# Mutating a nanobody against a Microbacterium HEPN domain protein

A tryptophan in a loop near the C-terminus is the most distinctive residue of this site, which also takes in helices rich in charged side chains. The target was a Cthe-2314-like HEPN domain-containing protein from an unclassified Microbacterium, and the binder was a 120-residue nanobody (VHH).

Target sequence: MSHSDHARQLGEVIIAWSNVTDRVERLFIDLADLNDPFVVGVFVEKIRDGQLDEVVHSLAAKLEDSPRDAIRDWIRRVRSARKQRNEYLHGVYLPQRHSDGQEHLYLLGRRVLDRNNATATPAMTKLLSSNLIQLHQELLDLQRRHDELVKEHFPWPVRRSHGEELDL

Starting nanobody: QVQLQESGGGSVQAGGSLRLSCVASGSVSSIKIMDWYRQAPGKQRELVAGIRNNGETGYGDFVKGRFTISRDNAKNTVYLQMDSLKPEDTAVYYCAASLGYIPRKDPDYWGHGTQVTVSS

Modelled complex:
């Protein structure tokens, strides 16, 4: 049960994460004002996961204060969610049977250094369904928040950050 | 690839009504925004109305409540209901689609346009 539930919840997180990354990529395209699909493809291919967040953060500088700050706040939350997601993708999963007769799933992560005693201990985290549920809900809220900030700050017609209207 | 096909254009008297339709086909799940633009002879193309995939709408200032954009997601079709038409509304009306979430002047895909003519 715990393995099956964990796999299902991780699958939901992966799907929700794809929807968040689509929004990051589209913000990049919109803010960078790129119109050639091949050029867009080259930049997206060459920019590492997470670096596109930084590019969107920087490009927001073109905007007026309110939309700029809204996008930068949103990107900050995306970075935090990415760090949490990466913890689930980079460890070794270990089932451990406890004295209650239940199997609990643990994630063996990167070593934690104790520089005072010159030791290095693998981090071993008990995987809780609530942690993945919380991450999944944050990702859904990130999607909702993105759609709200776009509605609030980018109504039709679109304005450039310099105050100029776009022409056909 | 996305293909857009407009229909419903034609000639009407001032004060009349028309309903334009735009059917999207191809990679329709990637579309985030659908728009109507118009271009009168000698004029620049201008935004009439837009709709996001969540149903949120926007209108150009000249519309002043006379036009209504709507969407049927099951049919991948966007409608423009045009009421109280004026001779100044005479133009070629273009459907457009964007894969981004921010409305912009240069959508990713365009239809071929449909003529609307309003006689006095």
């Amino acid at each position: 049960m715990s393995h099956s539930d964990h796999a299902r919840q991780l699958g939901e997180v992966i799907i929700a994460w794809s929807n968040v990354t689509d929004r990051v990529e589209r913000l990049f395209i919109d803010l960078a004002d790129l119109n050639d699909p091949f050029v867009v493809g080259v930049f997206v291919e060459k920019i590492r996961d997470g670096q596109l967040d930084e590019v969107v953060h920087s490009l927001a500088a073109k905007l007026e204060d309110s939309p700029r700050d809204a996008i930068r706040d949103w990107i900050r939350r995306v970075r935090s969610a990415r760090k949490q997601r990466n913890e689930y993708l980079h460890g070794v999963y270990l089932p451990q049977r406890h004295s209650d007769g239940q199997e609990h799933l643990y994630l063996l992560g990167r070593r934690v250094l104790d520089r005072n005693n010159a030791t290095a201990t693998p981090a071993m985290t008990k995987l809780l369904s609530s942690n993945l549920i919380q991450l999944h809900q944050e990702l859904l809220d990130l999607q909702r928040r993105h759609d709200e900030l776009v509605k609030e700050h980018f109504p039709w017609p679109v304005r450039r950050s310099h105050g100029e209207e776009l022409d056909l | 690839q996305v293909q857009l096909q407009e229909s419903g254009g034609g000639s009407v008297q001032a004060g009349g009504s028309l309903r334009l339709s735009c059917v999207a086909s191809g990679s329709v799940s990637s579309i985030k925004i659908m728009d109507w633009y118009r271009q009168a002879p000698g004029k620049q193309r201008e935004l009439v109305a837009g709709i996001r995939n969540n149903g949120e709408t926007g209108y150009g200032d000249f519309v002043k409540g006379r036009f209504t954009i709507s969407r049927d997601n099951a049919k991948n079709t966007v409608y423009l209901q045009m009421d109280s038409l004026k001779p100044e509304d005479t133009a070629v009306y273009y459907c457009a689609a964007s894969l981004g979430y921010i409305p912009r002047k240069d959508p990713d895909y365009w239809g071929h346009g449909t003529q609307v003519t309003v006689s006095s």

Every structure and outcome here was computed, and none was measured at the bench. Each design was made from the running best and compared with it. Mutations are always in the binder, which is numbered sequentially rather than by an antibody scheme.

## 1. P103Y

The P103Y mutation lowered the binder's predicted affinity. Pro103, in CDR3, had rested against the target's Trp156, and with tyrosine there the complex could not be modelled reliably. Proline offers a compact ring and restrains the backbone, so either extra bulk or a looser loop may have been responsible.

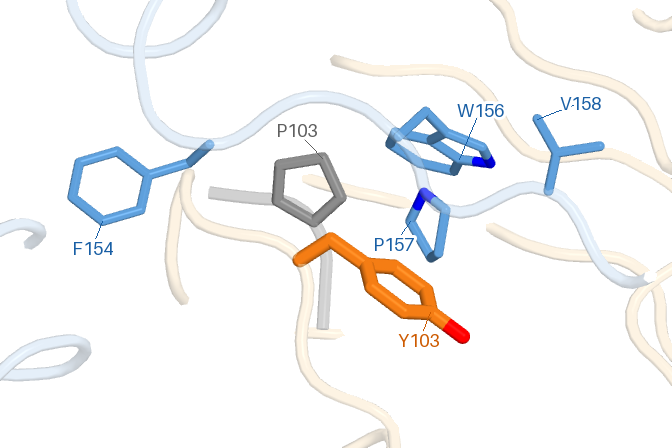
P103Y near the target's Phe154, Trp156 and Pro157, with the old side chain in gray, the new one in orange and target residues in blue. These views use one predicted model apiece and draw its polar contacts as dashes; some don't hold up in repeat predictions, and the text doesn't count them.

## 2. Y101L

The binder bearing Y101L was predicted to stick less well than the running best. Tyr101, in CDR3, had hydrogen-bonded to the target's Asp22, lain against Arg23, Arg26 and His146, and bonded to Asp30 through its backbone. The variant gave no trustworthy pose. Leucine lacks both the hydroxyl and the flat aromatic face that suits arginine and histidine neighbours.

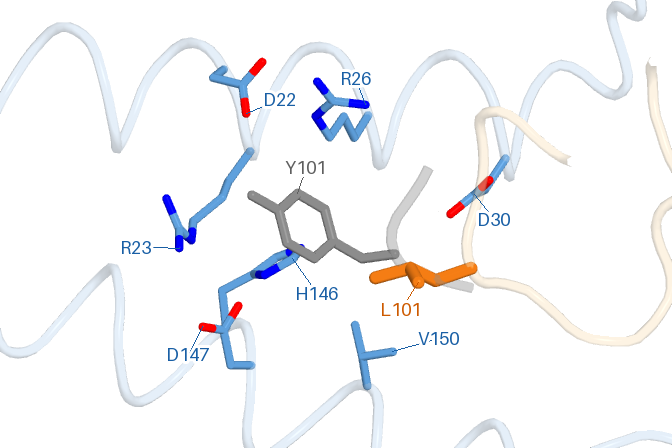
Y101L with the target's Asp22, Arg23, Arg26, Asp30 and His146.

## 3. G100Q

With G100Q included, the binder was expected to underperform the running best. Gly100, in CDR3, had only grazed the target's Arg26 and Asp30, and the glutamine version had no dependable placement. Perhaps the loop ran too close to the helix for a side chain, or needed a bend that glycine makes easily.

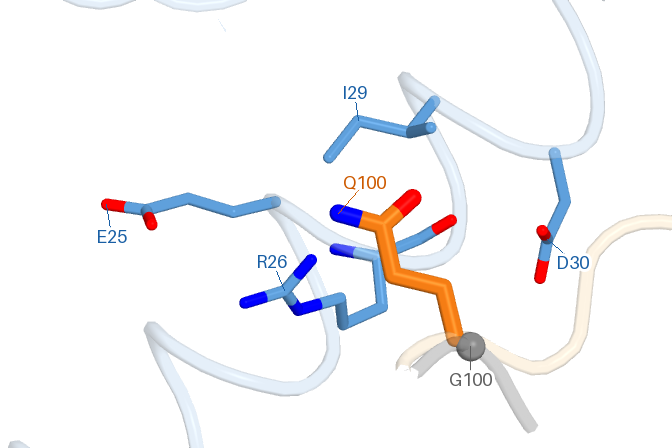
G100Q laid onto the earlier design's pose, with the target's Glu25, Arg26, Ile29 and Asp30.

## 4. G58Y

The G58Y variant was modelled as binding less tightly than the running best. Gly58, in CDR2, had sat at the very edge of the target's Trp156. A tyrosine might in principle stack on that ring, but no convincing complex emerged, which suggested there was little room for it.

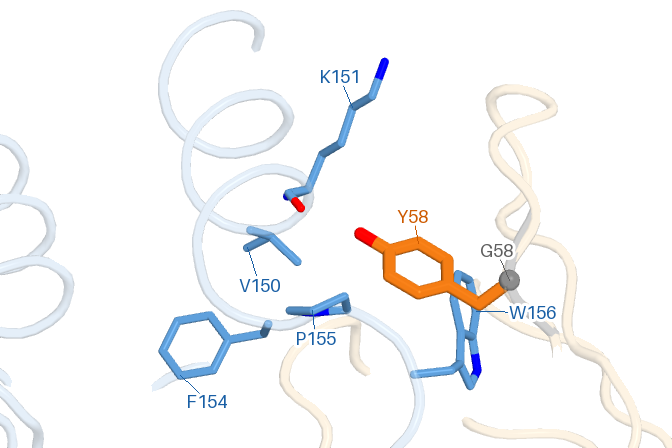
G58Y laid onto the earlier design's pose, with the target's Lys151, Phe154, Pro155 and Trp156.

## 5. P103I

With P103I installed, the nanobody was predicted to be an inferior binder. Proline's contact with the target's Trp156 gave way to an uncertain pose, as it had with tyrosine. Since isoleucine is thoroughly hydrophobic, the position apparently needed more than grease, probably proline's shape or rigidity.

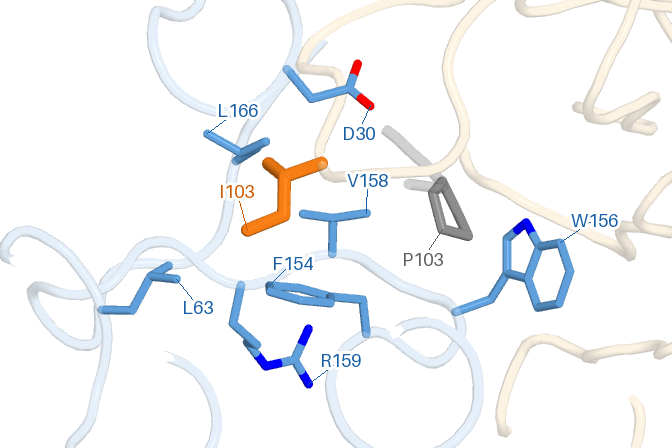
P103I laid onto the earlier design's pose, with target residues including Phe154, Trp156 and Val158.

## 6. I33F

The computed outcome of I33F was a loss of binding. Ile33, in CDR1, had been another of the side chains nestled against the target's Trp156, and the phenylalanine variant could not be placed with confidence. The larger, rigid ring may have crowded the space the tryptophan occupied.

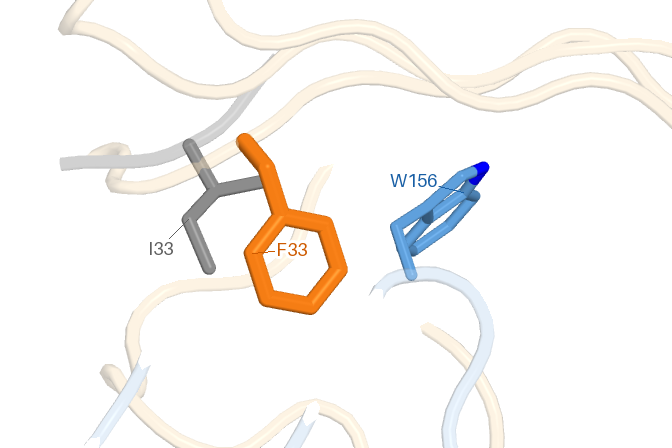
I33F beside the target's Trp156.

## 7. K105R

The K105R mutation left predicted affinity about where it was. Lys105, in CDR3, had brushed the target's Leu166 and Leu168, while arginine made no lasting contact. The swap kept the positive charge at a position that seemed to contribute little. The starting design remained the running best.

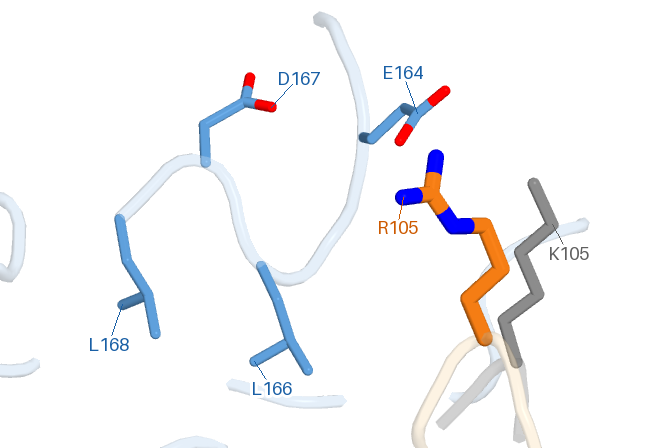
K105R with the target's Glu164, Leu166, Asp167 and Leu168.

## 8. D106N

The binder bearing D106N was predicted to stick far better than the running best. This CDR3 residue made only glancing contact with the target's Asn35, before and after. The gains lay elsewhere: the binder's Ser30 formed a backbone hydrogen bond to the target's Arg26, its Lys32 settled against that same arginine, and its Tyr109 met the target's Pro37.

Asparagine keeps aspartate's size but drops its charge. The target's Asn35 lies between Asp33 and Asp36, so reduced repulsion plausibly let the binder seat more closely. D106N was carried forward.

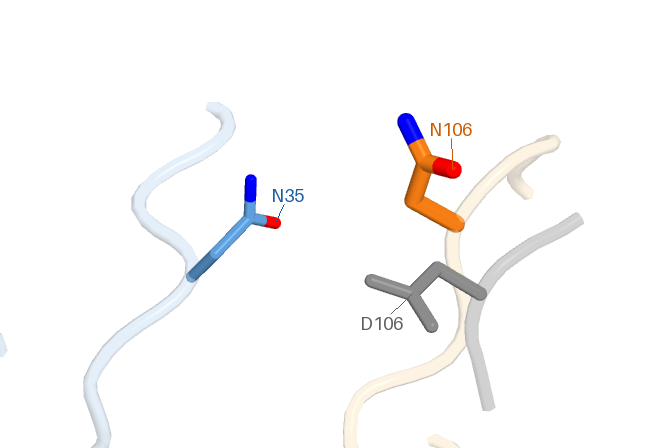
D106N beside the target's Asn35.

## 9. R52Y

With R52Y included, the binder was expected to fall far short of the running best. Arg52, in CDR2, had lain against the target's Val150 and Trp156 while hydrogen-bonding to the backbone of Phe154. Tyrosine left the pose unresolved. Arginine combines a long, flexible stem with a hydrogen-bond-donating tip, and a stiff ring probably could not do both jobs.

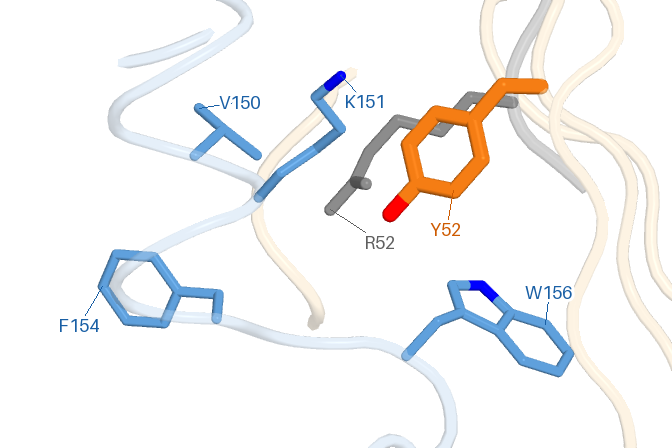
R52Y with the target's Val150, Lys151, Phe154 and Trp156.

## 10. S30G

The S30G variant was modelled as binding about as tightly as the running best. This CDR1 position bonded to the target's Arg26 through the backbone, and glycine did so just as serine had. Elsewhere, the binder's Glu46 gained a salt bridge to the target's Arg159, while the binder's Ile33 lost touch with Trp156. The serine side chain looked dispensable, but the mutation was not kept.

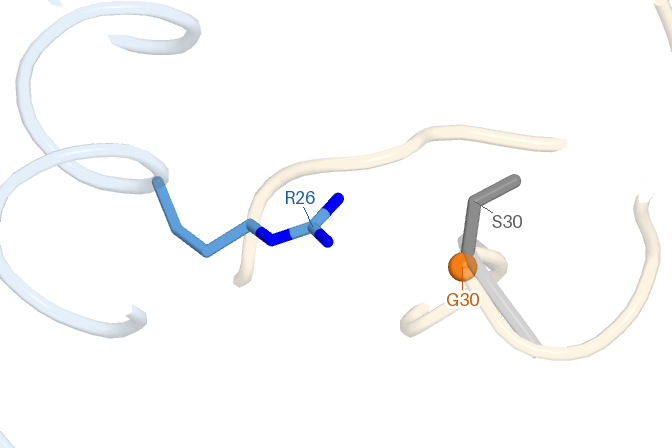
S30G beside the target's Arg26.

## 11. Y101V

With Y101V installed, the nanobody was predicted to be a far inferior binder. In the running best, Tyr101 lay against the target's Arg23, Arg26 and His146 and kept its backbone bond to Asp30. Valine yielded no reliable complex. Like leucine, it presumably could not span the surface that the aromatic ring covered.

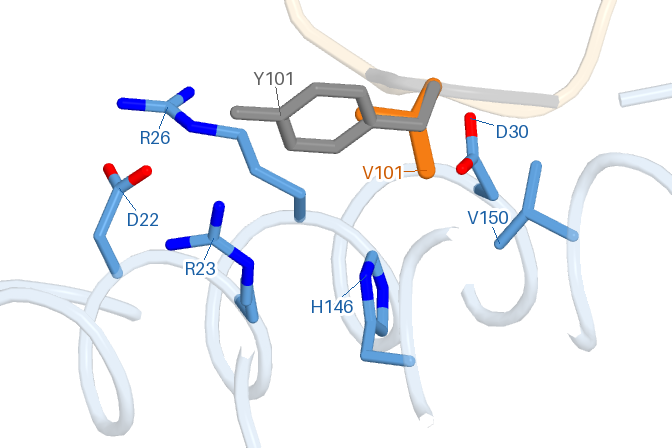
Y101V with the target's Arg23, Arg26, Asp30, His146 and Val150.

## 12. I51R

The computed outcome of I51R was a gain in binding. Isoleucine and arginine alike only skimmed the target's Trp156 from this CDR2 position, and the new contact was a distant one, with the binder's Arg104 pressing against the target's Asp30. Added positive charge might have suited the acidic site, but the contacts did not really explain the gain. I51R joined D106N in the running best.

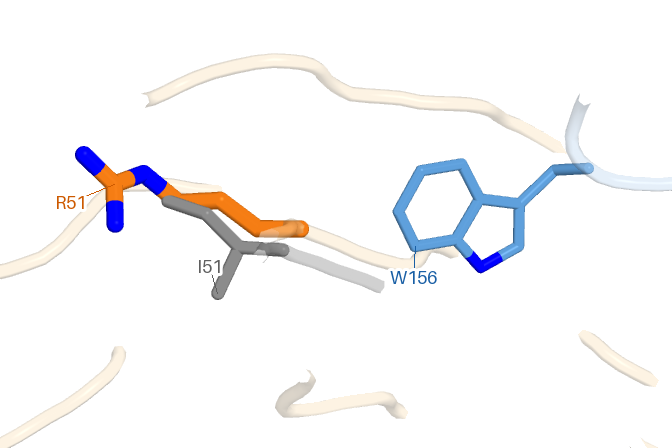
I51R beside the target's Trp156.

## 13. P103Y

On this updated background, P103Y sharply lowered predicted affinity. Pro103 was by now tucked against both Phe154 and Trp156 of the target, and tyrosine again produced no credible pose. The accumulated mutations had evidently not made this spot any more welcoming to a large ring.

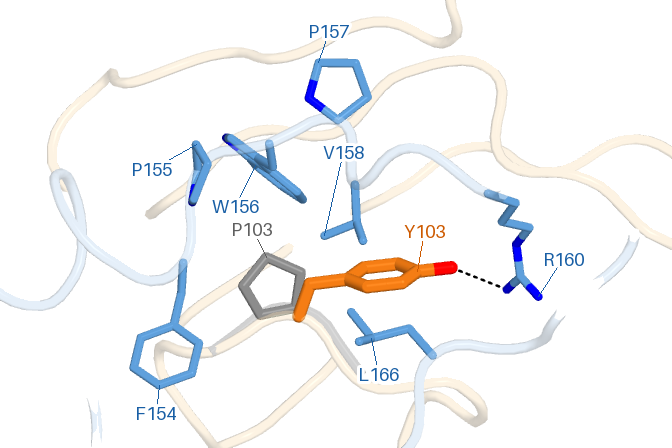
P103Y with target residues including Phe154, Pro155, Trp156 and Pro157.

## 14. Y101L

The binder bearing Y101L was predicted to stick far worse than the running best. Tyr101 now lay against the target's Arg26, His146 and Val150, still with its backbone bond to Asp30, and leucine again left the placement uncertain. The running best showed no hydrogen bond from Tyr101 to the target's Asp22, so the ring itself was the likelier thing being missed.

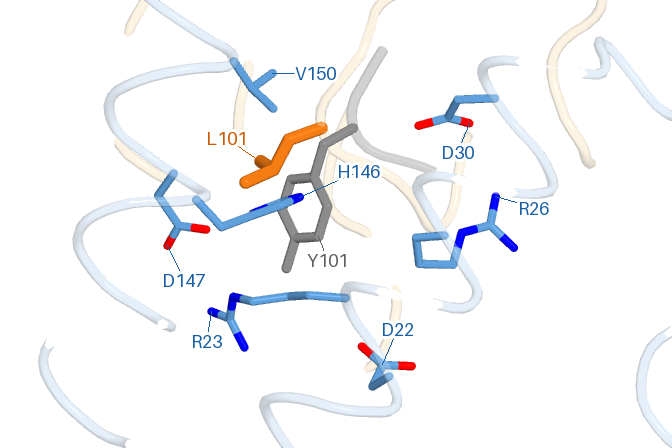
Y101L with the target's Arg23, Arg26, Asp30, His146 and Val150.

## 15. R104S

With R104S included, the binder was expected to trail the running best by a wide margin. Arg104, in CDR3, had formed a salt bridge with the target's Asp30 and leaned on both Asp30 and Leu168. Serine, short and uncharged, held no stable contact.

The pose also shifted. The binder's Tyr101 regained the target's Arg23, but its Ser30 and Lys32 both let go of Arg26. That suggested the salt bridge had helped to position the whole nanobody.

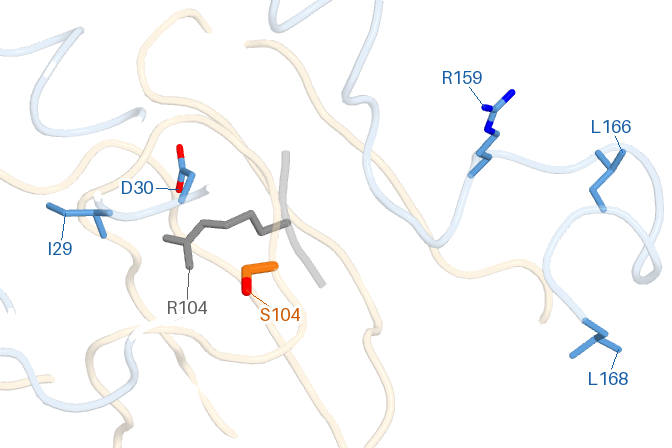
R104S with the target's Ile29, Asp30, Arg159, Leu166 and Leu168.

## 16. I102E

The I102E variant was modelled as binding far less tightly than the running best. Ile102, in CDR3, had sat against the target's Asp30 and Phe154, with a backbone hydrogen bond to Asp30. Glutamate gave no dependable pose. It would have put a negative charge next to that aspartate and removed a hydrophobic partner for the phenylalanine, and both probably hurt.

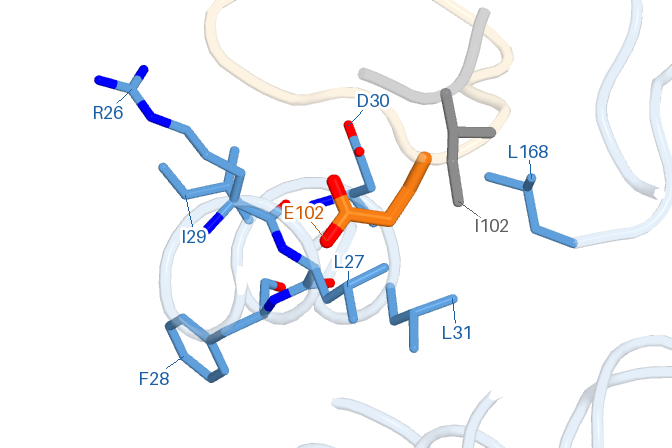
I102E laid onto the earlier design's pose, with target residues including Arg26, Leu27 and Asp30.

## 17. D108N

With D108N installed, the nanobody was predicted to be a superior binder. Asp108, in CDR3, had hardly reached the target's Ile29. Asn108 hydrogen-bonded to the backbone of the target's Leu34 and Asn35 and rested against Asn35. The binder's Leu99 also met the target's Val40, and its Arg104 gained contact with Asp33 and a hydrogen bond to the Leu34 backbone.

An amide can donate hydrogen bonds to backbone carbonyls, which a carboxylate cannot. That, along with less negative charge facing an acidic loop, likely accounted for the gain. D108N was carried forward.

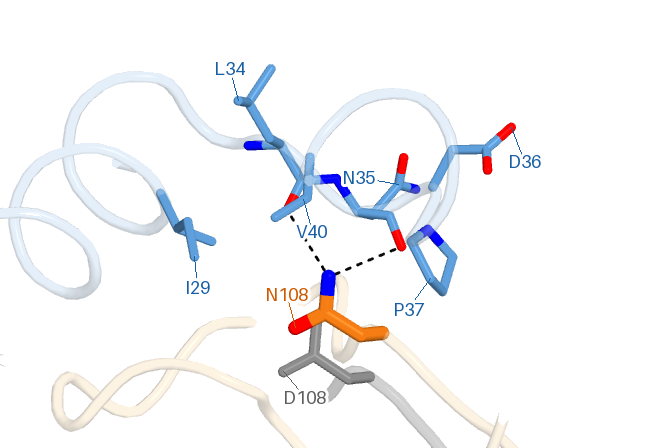
D108N with the target's Ile29, Leu34, Asn35, Asp36, Pro37 and Val40.

## 18. P103Q

The computed outcome of P103Q was a large loss of binding. Where proline had touched the target's Phe154 and Trp156, glutamine touched Trp156 and Pro157. The binder's Asp35 lost its hydrogen bond to Trp156, its framework Leu47 lost contact with that ring, and its Arg52 came away from the target's Val150.

Aromatic, branched and polar replacements had all fared worse than proline. Each was larger and lacked its backbone restraint, so size and rigidity could not be told apart as causes.

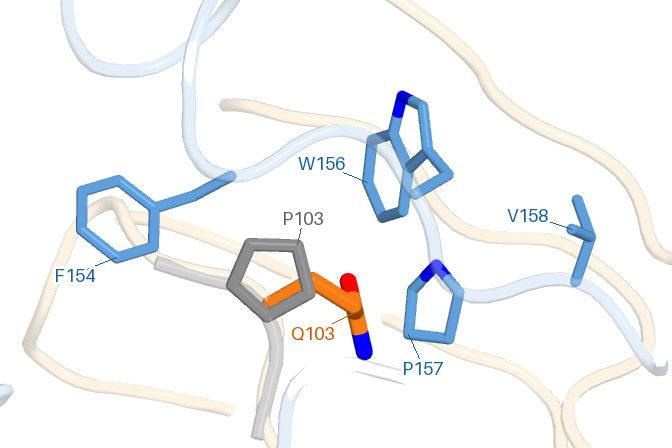
P103Q with the target's Phe154, Trp156, Pro157 and Val158.

## The overall best design

The best design was I51R+D106N+D108N. It was predicted to bind far better than the starting nanobody, although its interface was modelled with only moderate confidence.

Final sequence: QVQLQESGGGSVQAGGSLRLSCVASGSVSSIKIMDWYRQAPGKQRELVAGRRNNGETGYGDFVKGRFTISRDNAKNTVYLQMDSLKPEDTAVYYCAASLGYIPRKNPNYWGHGTQVTVSS

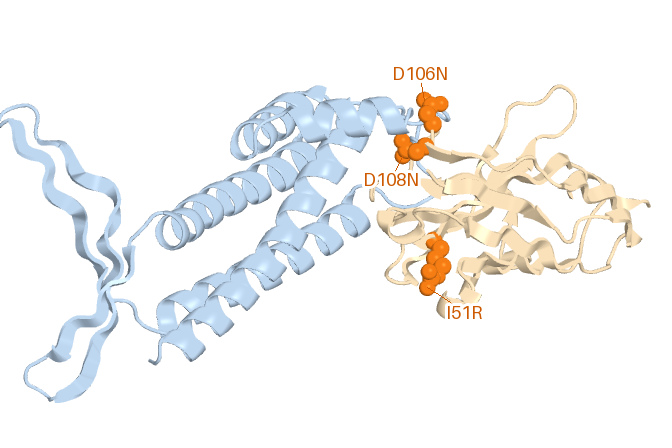
The whole final complex, with the target in pale blue, the binder in pale orange and the side chains of I51R+D106N+D108N as orange spheres.

## What this target wants from a binder

Around the target's Trp156, the predictions favored a close fit made from the binder's Ile33, Arg52 and Pro103, with Gly58 left small. Putting an aromatic ring at any of these positions lowered predicted binding. The binder's Asp35 and Leu47 completed that pocket, though neither was mutated.

Along the target's helices, they favored a CDR3 with glycine at 100, an aromatic ring at 101 against Arg26 and His146, a hydrophobic side chain at 102 against Phe154, and arginine at 104 to pair with Asp30 and Asp33. The final model also had untested salt bridges from the binder's Lys32 to the target's Asp22, and from its Asp61 to the target's Arg159.

Facing the target's acidic loop from Asp33 to Asp36, neutral amides at binder positions 106 and 108 were preferred over aspartates. Arginine at 51 was favored for less clear reasons, and the swaps tried at 30 and 105 made little difference. The things to avoid, going by these predictions, were extra bulk around the target's Trp156, aliphatic stand-ins for the binder's Tyr101, loss of its Arg104, and negative charge near the target's Asp30 or the acidic loop beside it.